# Fitting a nanobody to the helices and strands of a PepSY domain

A binder at this site has to cover hydrophobic side chains that lie among charged ones, while finding hydrogen-bond partners for the backbone groups it shields from water. The target is a PepSY domain-containing protein from Rhodovarius crocodyli, and the binder is a nanobody (VHH).

Target sequence: MRRMLTIAGMGTLLLLGATHLAPAADDHERARRAFEAGEIRSLAEILTTVEERYLGRVIEAELEREDGIWQYEIKVQPPTGRPYKVEVNATTGEILRASGQAQERPR

Starting nanobody: QVQLVESGGGPVEAGGSLRLSCAASGRTDGTAYMAWFRQAPGKEREFLSVLSLISGRTSIADSVKGRFTMSRDPAKITVYLQMNGLKPEDTAVYYCAARGAFRSLRSTGPGVYDDWGQGTQVTVSS

Computed backbone of the complex, before any changes:
């Protein structure tokens, strides 16, 4: 199986990959069906949950499947310091972990 | 489903400018990125630009850098493509596309976009 990621017009050379089907493409279609079926919470809901508990502004969000679990990986830019990550179970909305210099809101 | 409606295309003389708009509606609560593509006759869809609805950051293809600029309305899920210095080679159907948060970074391929507009024709005369 060849994985090919082509970044046209950004000055990046063609990435080499030798996969039959790209796992990211399969996961993309699975994620879309799970979202449409109501098996994962919306991005908007997850961002609200994170912003209520953590200091900073969300600057990136990525939905991924890890160990059979859908999770959102949320990157938060605090008022001071480097961005940190908050991982959220996409099905339950539960905060799974916060890594880096995570900054929780008081209370 | 997300519904995307492009507008602002049409005929324009070489050297002219156009501003395309794309309004998103429907189930937009899962939408993380919006992008512009174009397809000239007999060619494959070409990535032009992407905007993160989360950070507001944009990326633009080298082929149109300096001439095209992507932006958004801060109050709603509407994105724009400002096209300056248009050339006959820019003649194409221009498409708006949207996707959720799932995917690896910096994908420019059309296959990772779930929602597409109907397209708007831009015709640049010499």
């Amino acid at each position: 199986m060849r994985r090919m990621l082509t970044i046209a017009g950004m000055g990046t050379l063609l990435l080499l990959g030798a996969t039959h089907l790209a796992p990211a493409a399969d996961d993309h279609e699975r994620a879309r069906r799970a979202f449409e079926a109501g098996e994962i919470r919306s991005l908007a809901e997850i961002l609200t949950t994170v912003e209520e508990r953590y200091l900073g502004r969300v600057i990136e969000a990525e939905l991924e499947r890890e160990d059979g679990i859908w999770q959102y990986e949320i990157k938060v830019q605090p008022p001071t310091g480097r961005p940190y990550k908050v991982e959220v179970n996409a099905t339950t909305g539960e905060i799974l972990r916060a890594s880096g210099q995570a900054q929780e809101r008081p209370r | 489903q997300v519904q995307l409606v492009e507008s602002g295309g049409g005929p324009v003389e070489a050297g002219g400018s156009l501003r395309l708009s794309c309004a998103a509606s429907g189930r937009t609560d899962g939408t993380a990125y919006m992008a512009w593509f174009r397809q000239a006759p007999g060619k494959e869809r070409e990535f032009l630009s992407v905007l993160s609805l989360i950070s507001g950051r944009t990326s633009i293809a080298d082929s149109v850098k300096g001439r095209f600029t992507m932006s958004r309305d801060p109050a709603k899920i509407t994105v724009y493509l400002q096209m300056n210095g248009l050339k006959p080679e820019d003649t194409a159907v221009y498409y708006c596309a949207a996707r959720g948060a799932f995917r690896s970074l910096r994908s420019t391929g059309p296959g990772v976009y779930d929602d597409w507009g109907q397209g708007t024709q831009v015709t640049v005369s010499s």

All structures and binding effects here are model predictions, and experiments might show something different. Residues are numbered sequentially along each chain, without an antibody numbering scheme. Each step mutates the baseline, meaning the best design so far, and is compared with it.

## CDR1 and CDR3 against the helices

What happens when the binder takes A to Y at position 32 and D to F at position 114? Its A32, in CDR1, only grazes target L43. Its D114, in CDR3, hydrogen-bonds to target H28 and rests against target R32.

The pair is predicted to be strongly deleterious and is dropped. No reliable pose emerges, so contacts cannot explain the result. Crowding by the tyrosine and loss of the aspartate's hydrogen bond are both possible causes.

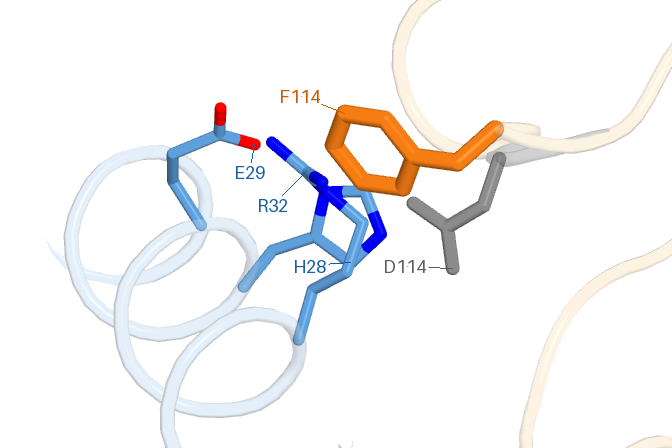
D to F at position 114, overlaid on the earlier pose, with the old side chain gray, the new one orange and target H28, E29 and R32 blue. Only one of the repeated predictions is pictured each time, with dashes for its possible hydrogen bonds; the description keeps to bonds found in a majority of the models.

Binder G30, in CDR1, makes only glancing contact with target F35 and L43. What does G to N at position 30 do?

The modelled interaction gets much stronger, and N30 joins the baseline. The asparagine lies against target F35 and hydrogen-bonds to target Y72 and the backbone of L43, while binder A101 loses contact with target E62. The amide probably fills space that glycine leaves empty and supplies partners for the polar groups there.

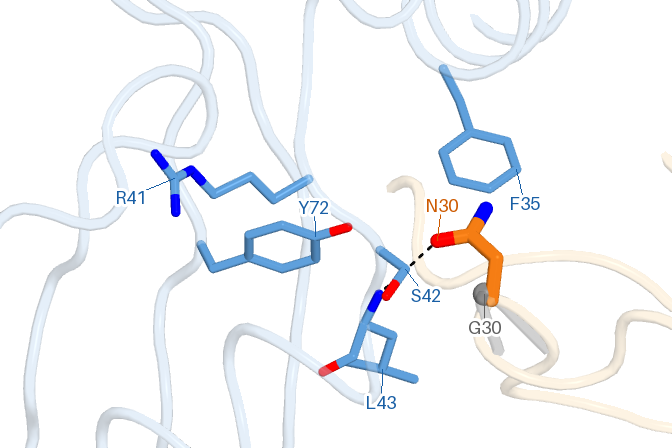
G to N at position 30, with target F35, R41, S42, L43 and Y72.

How does CDR3 respond to A to P at position 101 together with D to Y at position 114? Binder A101 shares a backbone hydrogen bond with target L63. Binder D114 hydrogen-bonds to target H28 and lies against target R32, forming a salt bridge.

This step is predicted to be beneficial, and both mutations are carried forward. P101 keeps the backbone bond and nestles against target L43, L63 and Y72, while Y114 leans on target R32. Binder R99 now touches target H28, binder S107 hydrogen-bonds to that histidine, and binder F102 reaches target E64. Binder D29 loses its backbone bond to target L43. Proline may add hydrophobic contact while stiffening the loop, but its share cannot be separated from the tyrosine's.

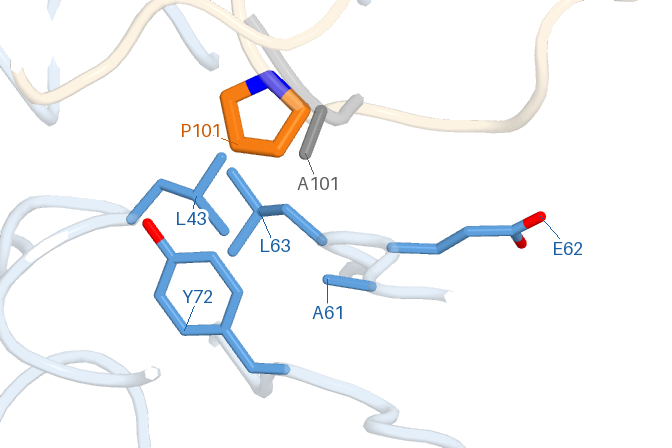
A to P at position 101, with target L43, A61, E62, L63 and Y72.

What follows from P to V at position 101 and F to I at position 102? Binder P101 touches target L43, L63 and Y72, and binder F102 lies between helix and strands, against target D27, H28, A31, L63, E64 and W70.

The modelled interaction gets much weaker, so the baseline stands. V101 keeps the backbone bond to target L63 but otherwise meets target L43, A61, E62 and Y72. I102 reaches only target H28, A31 and L63. Among other losses is a salt bridge from binder R57 to target E60. Isoleucine may be too small to replace the aromatic ring, though either mutation could be responsible.

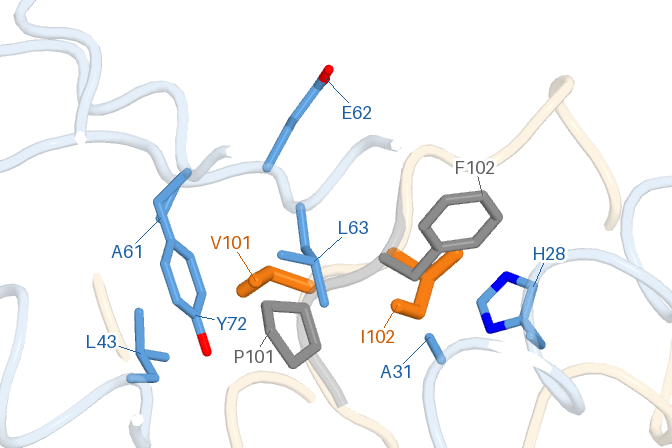
P to V at position 101 and F to I at position 102, with target H28, A31, L43, A61, E62, L63 and Y72.

Binder S107, in CDR3, hydrogen-bonds to target H28. What is the effect of S to T at position 107?

The mutation is predicted to be neutral, and S107 stays. Threonine touches target H28 without the hydrogen bond, and binder R99 loses contact with that histidine. The serine's bond thus appears replaceable by simple contact.

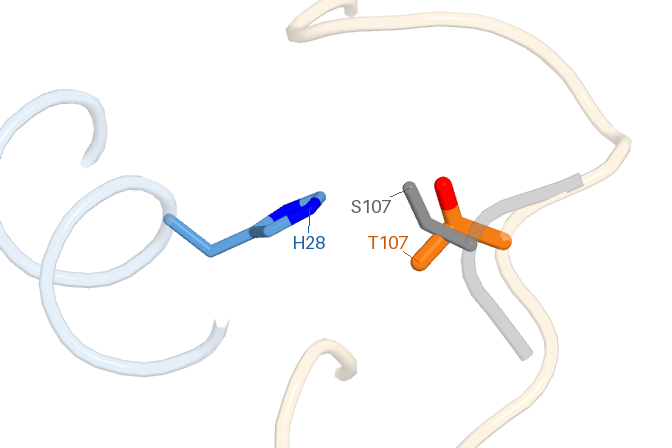
S to T at position 107, with target H28.

## Around target F35, L43 and L63

What does I in place of N mean for CDR1, in the mutation N to I at position 30? Binder N30 sits against target F35 and hydrogen-bonds to the backbone of target L43.

The change is predicted to be highly deleterious and is not kept. I30 still meets target F35, but the hydrogen bond is gone and the pose shifts. Binder P101 trades its packing against target L43 and L63 for target A61, and binder R57 loses its salt bridge. Because isoleucine is close to asparagine in size, the amide's polarity probably matters.

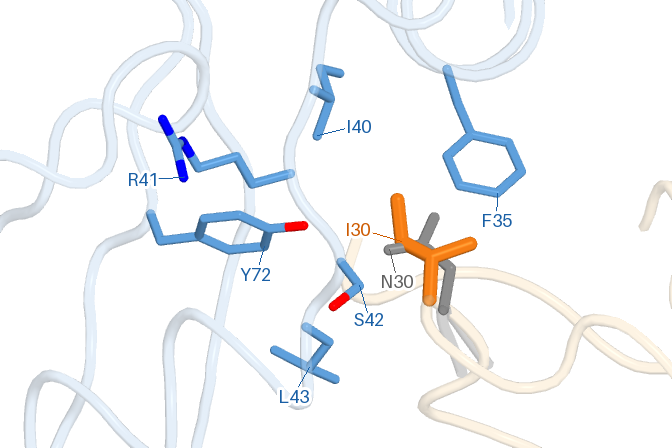
N to I at position 30, with target F35, I40, R41, S42, L43 and Y72.

How does N to W at position 30 fare alongside V to S at position 112? Binder N30 engages target F35 and the L43 backbone, while binder V112, in CDR3, rests on target H28.

With both, the modelled interaction gets far weaker, and neither is retained. W30 contacts target F35, I40 and L63 but lacks the hydrogen bond, and S112 hardly reaches target H28. Binder F102 loses target E64 and W70, and binder S107 loses its bond to H28. Extra hydrophobic surface seems a poor substitute for the amide, although the serine may also contribute.

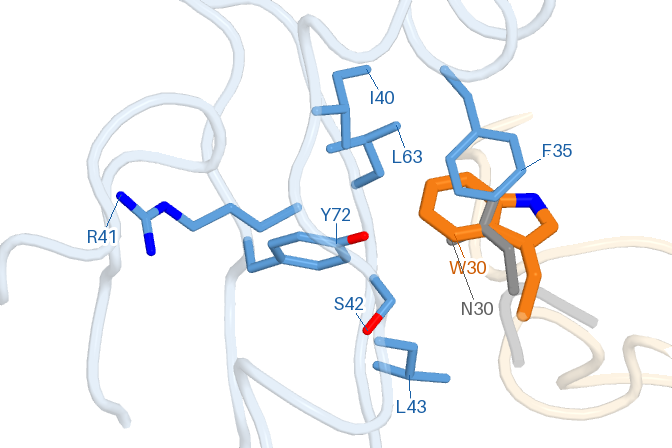
N to W at position 30, with target F35, I40, R41, S42, L43, L63 and Y72.

Binder P101 lies among target L43, L63 and Y72. What comes of P to W at position 101?

Tryptophan is predicted to be strongly deleterious, so proline remains. W101 keeps the backbone bond to target L63 and touches target L43, A61 and Y72, but the nanobody shifts. Binder D29 loses its hold on target S42 and A44, and binder N30 loses its bond to target L43. The bulky ring probably fits only by displacing CDR1.

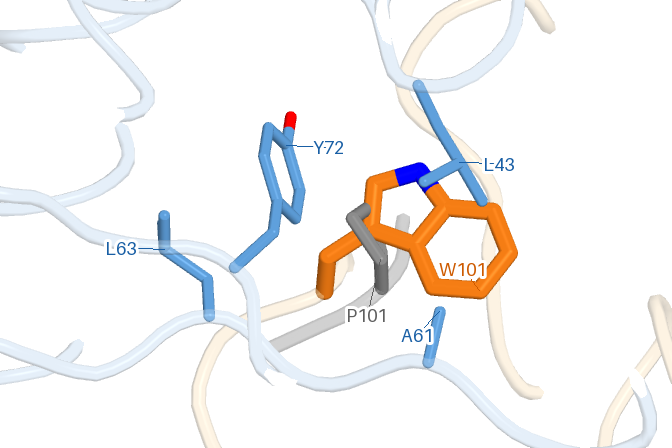
P to W at position 101, with target L43, A61, L63 and Y72.

What results from F to N at position 102 with S to T at position 107? Binder F102 spans target D27, H28, A31, L63, E64 and W70, and binder S107 hydrogen-bonds to target H28.

The modelled interaction becomes much weaker, leaving the baseline unchanged. N102 retains only target H28 and A31, and T107 just brushes target A24. Binder D29 regains its backbone bond to target L43 and binder R103 forms a salt bridge with target E62, while binder R57 loses its own. Since T107 alone is predicted to be neutral, losing the aromatic ring is the likely cause.

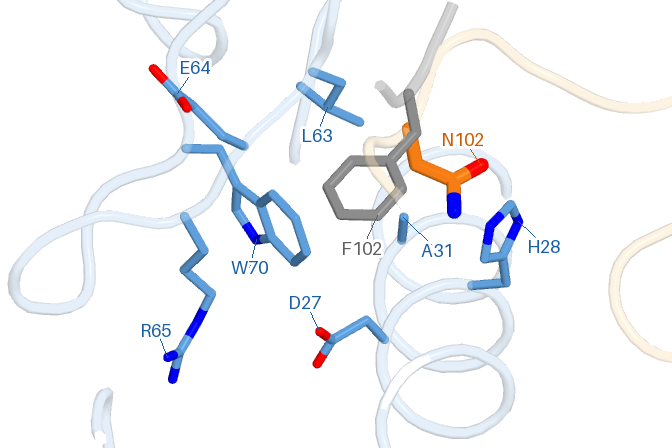
F to N at position 102, with target D27, H28, A31, L63, E64, R65 and W70.

Binder P101 meets target L43, L63 and Y72, and binder Y114 meets target R32. What happens with P to M at position 101 and Y to R at position 114?

Together they are predicted to be severely deleterious, and both are discarded. The pose is too uncertain to interpret. Methionine gives up proline's rigidity, and arginine could be repelled by target R32, but both explanations are conjecture.

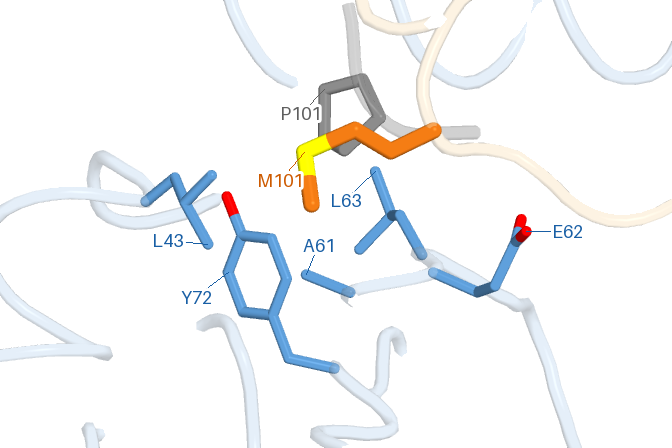
P to M at position 101, with target L43, A61, E62, L63 and Y72.

## CDR3 beside target H28

Binder V112 offers target H28 a small hydrophobic surface. How does V to E at position 112 affect the design?

The modelled interaction gets far weaker, and valine stays. E112 touches target A24, A25 and H28, and binder R103 also reaches H28, so the contacts alone do not explain the outcome. One possibility is the cost of partly burying a carboxylate without a salt bridge.

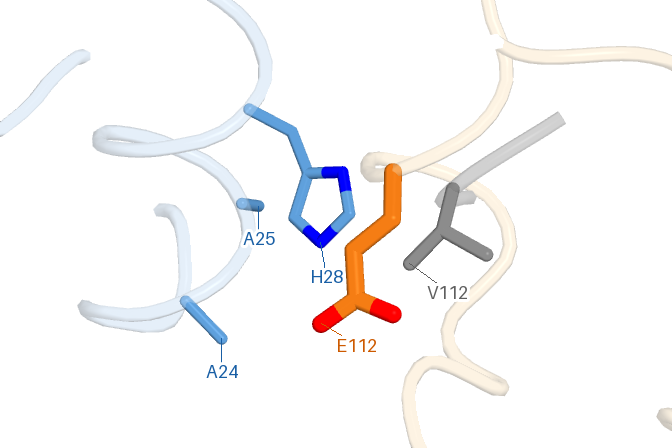
V to E at position 112, with target A24, A25 and H28.

What about R to H at position 103 with V to Y at position 112? Binder R103 shares a backbone hydrogen bond with target L63 and lies along target E64 in a salt bridge. Binder V112 touches target H28.

This combination is predicted to be strongly deleterious and is set aside. Both new rings contact target H28, while binder R99 and S107 lose it, and H103 lacks the arginine's links to the strand. The rings may crowd the target histidine and rearrange the loop, but neither mutation is isolated.

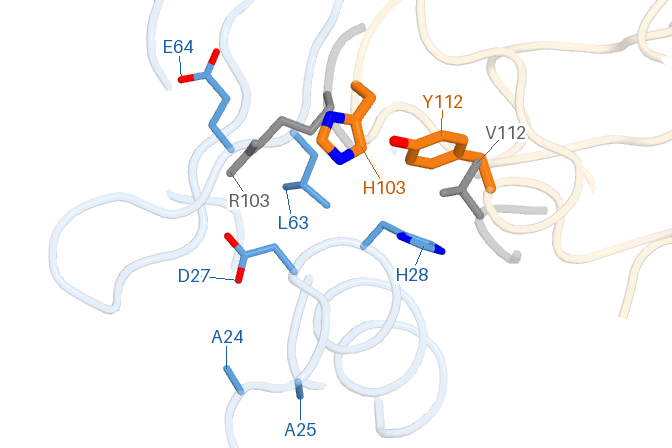
R to H at position 103 and V to Y at position 112, with target A24, A25, D27, H28, L63 and E64.

## Target F35 and the acidic strand

Binder R27, in CDR1, lies against target F35. What does R to H at position 27 change?

The modelled interaction is about as strong as before, and the baseline keeps R27. H27 makes no lasting contact with the target, which suggests that the arginine's contact contributes little.

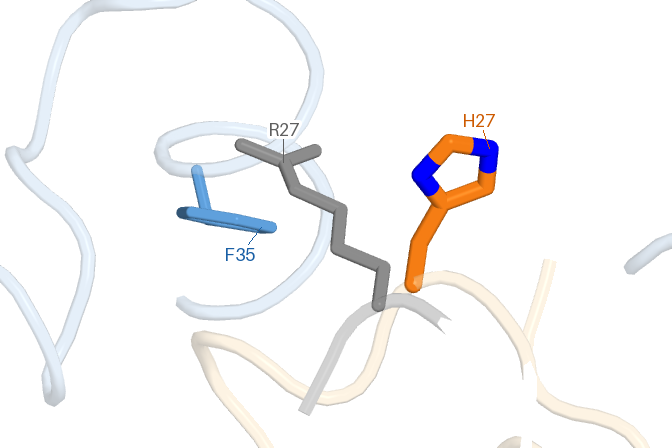
R to H at position 27, with target F35.

How do N to L at position 30 and Y to F at position 114 fare? Binder N30 touches target F35 and bonds to the L43 backbone, and binder Y114 rests on target R32.

They are predicted to be highly deleterious, and neither is adopted. The pose moves, with L30 keeping only target F35 and F114 meeting target L5, A25 and H28. Binder D29 loses its backbone bond to target A44. As with isoleucine and tryptophan at position 30, the missing amide is a plausible cause, though F114 may share the blame.

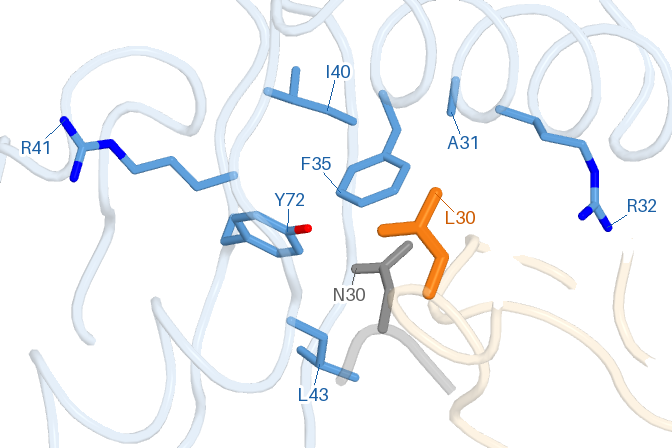
N to L at position 30, with target A31, R32, F35, I40, R41, L43 and Y72.

Binder R103 pairs its charge with target E64 and its backbone with target L63. What is the effect of R to E at position 103?

The charge reversal is predicted to be neutral, and R103 is retained. E103 loses the salt bridge and sits near the like charge of target D27, yet keeps the backbone bond. That bond probably matters more here than the side chain's charge.

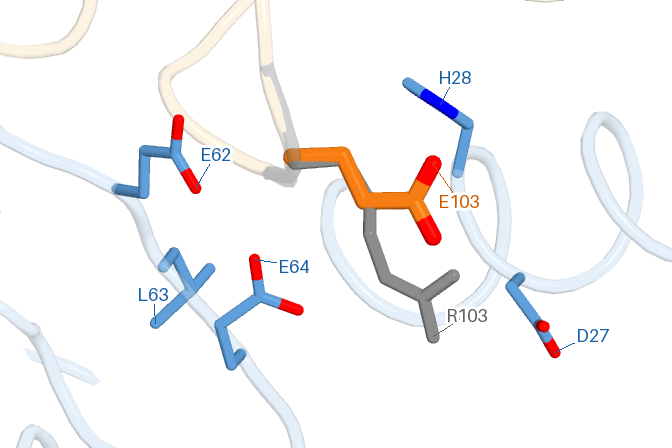
R to E at position 103, with target D27, H28, E62, L63 and E64.

What follows from Y to H at position 33? Binder Y33, in CDR1, only skims target A61 and E62.

The modelled interaction gets much weaker, so tyrosine stays. H33 has no persistent target contact. Binder S55 gains target I59, but binder R99, P101 and F102 lose packing against target H28, L63 and E64, respectively. The tyrosine may act indirectly, by supporting CDR3.

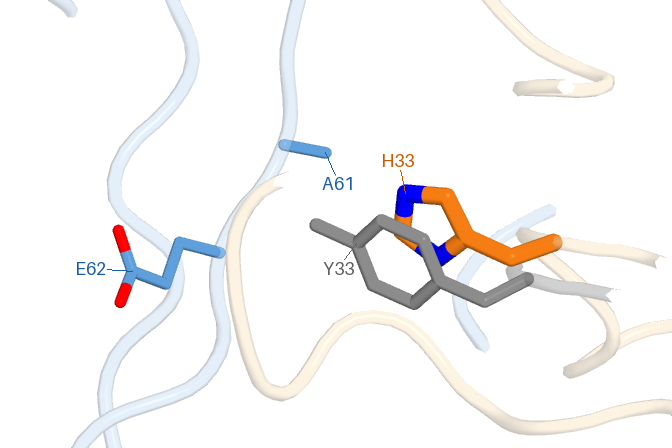
Y to H at position 33, with target A61 and E62.

## The whole interface

The best design carries G to N at position 30, A to P at position 101 and D to Y at position 114. Its modelled interaction is much stronger than the starting nanobody's, and its interface is predicted with confidence.

Final sequence: QVQLVESGGGPVEAGGSLRLSCAASGRTDNTAYMAWFRQAPGKEREFLSVLSLISGRTSIADSVKGRFTMSRDPAKITVYLQMNGLKPEDTAVYYCAARGPFRSLRSTGPGVYYDWGQGTQVTVSS

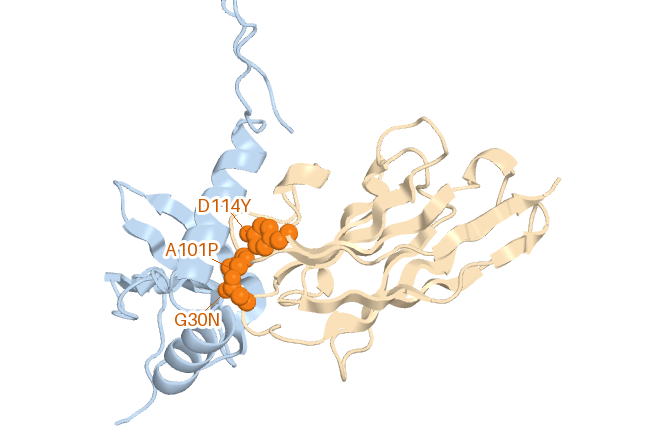
The final complex, with the target pale blue, the binder pale orange and the side chains that differ from the start as orange spheres.

The predictions favor a small hydrogen-bonding amide at binder position 30, reaching the backbone of target L43. They favor a compact proline at 101 against target L43, L63 and Y72, an aromatic ring at 102 between helix and strands, and backbone bonds from 101 and 103 to target L63. Around this core they favor a small hydrophobic residue at 112 and tyrosine at 33. Binder Y114 accompanies the predicted gain but is never tested alone. Binder D29, I54 and R57 also form part of the interface, though no step mutates them.

Binder positions 27, 103 and 107 each tolerate the single substitution tried. The changes to avoid, according to the predictions, are hydrophobic replacements at 30, a bulky ring at 101, smaller nonaromatic residues at 102, glutamate at 112 and histidine at 33.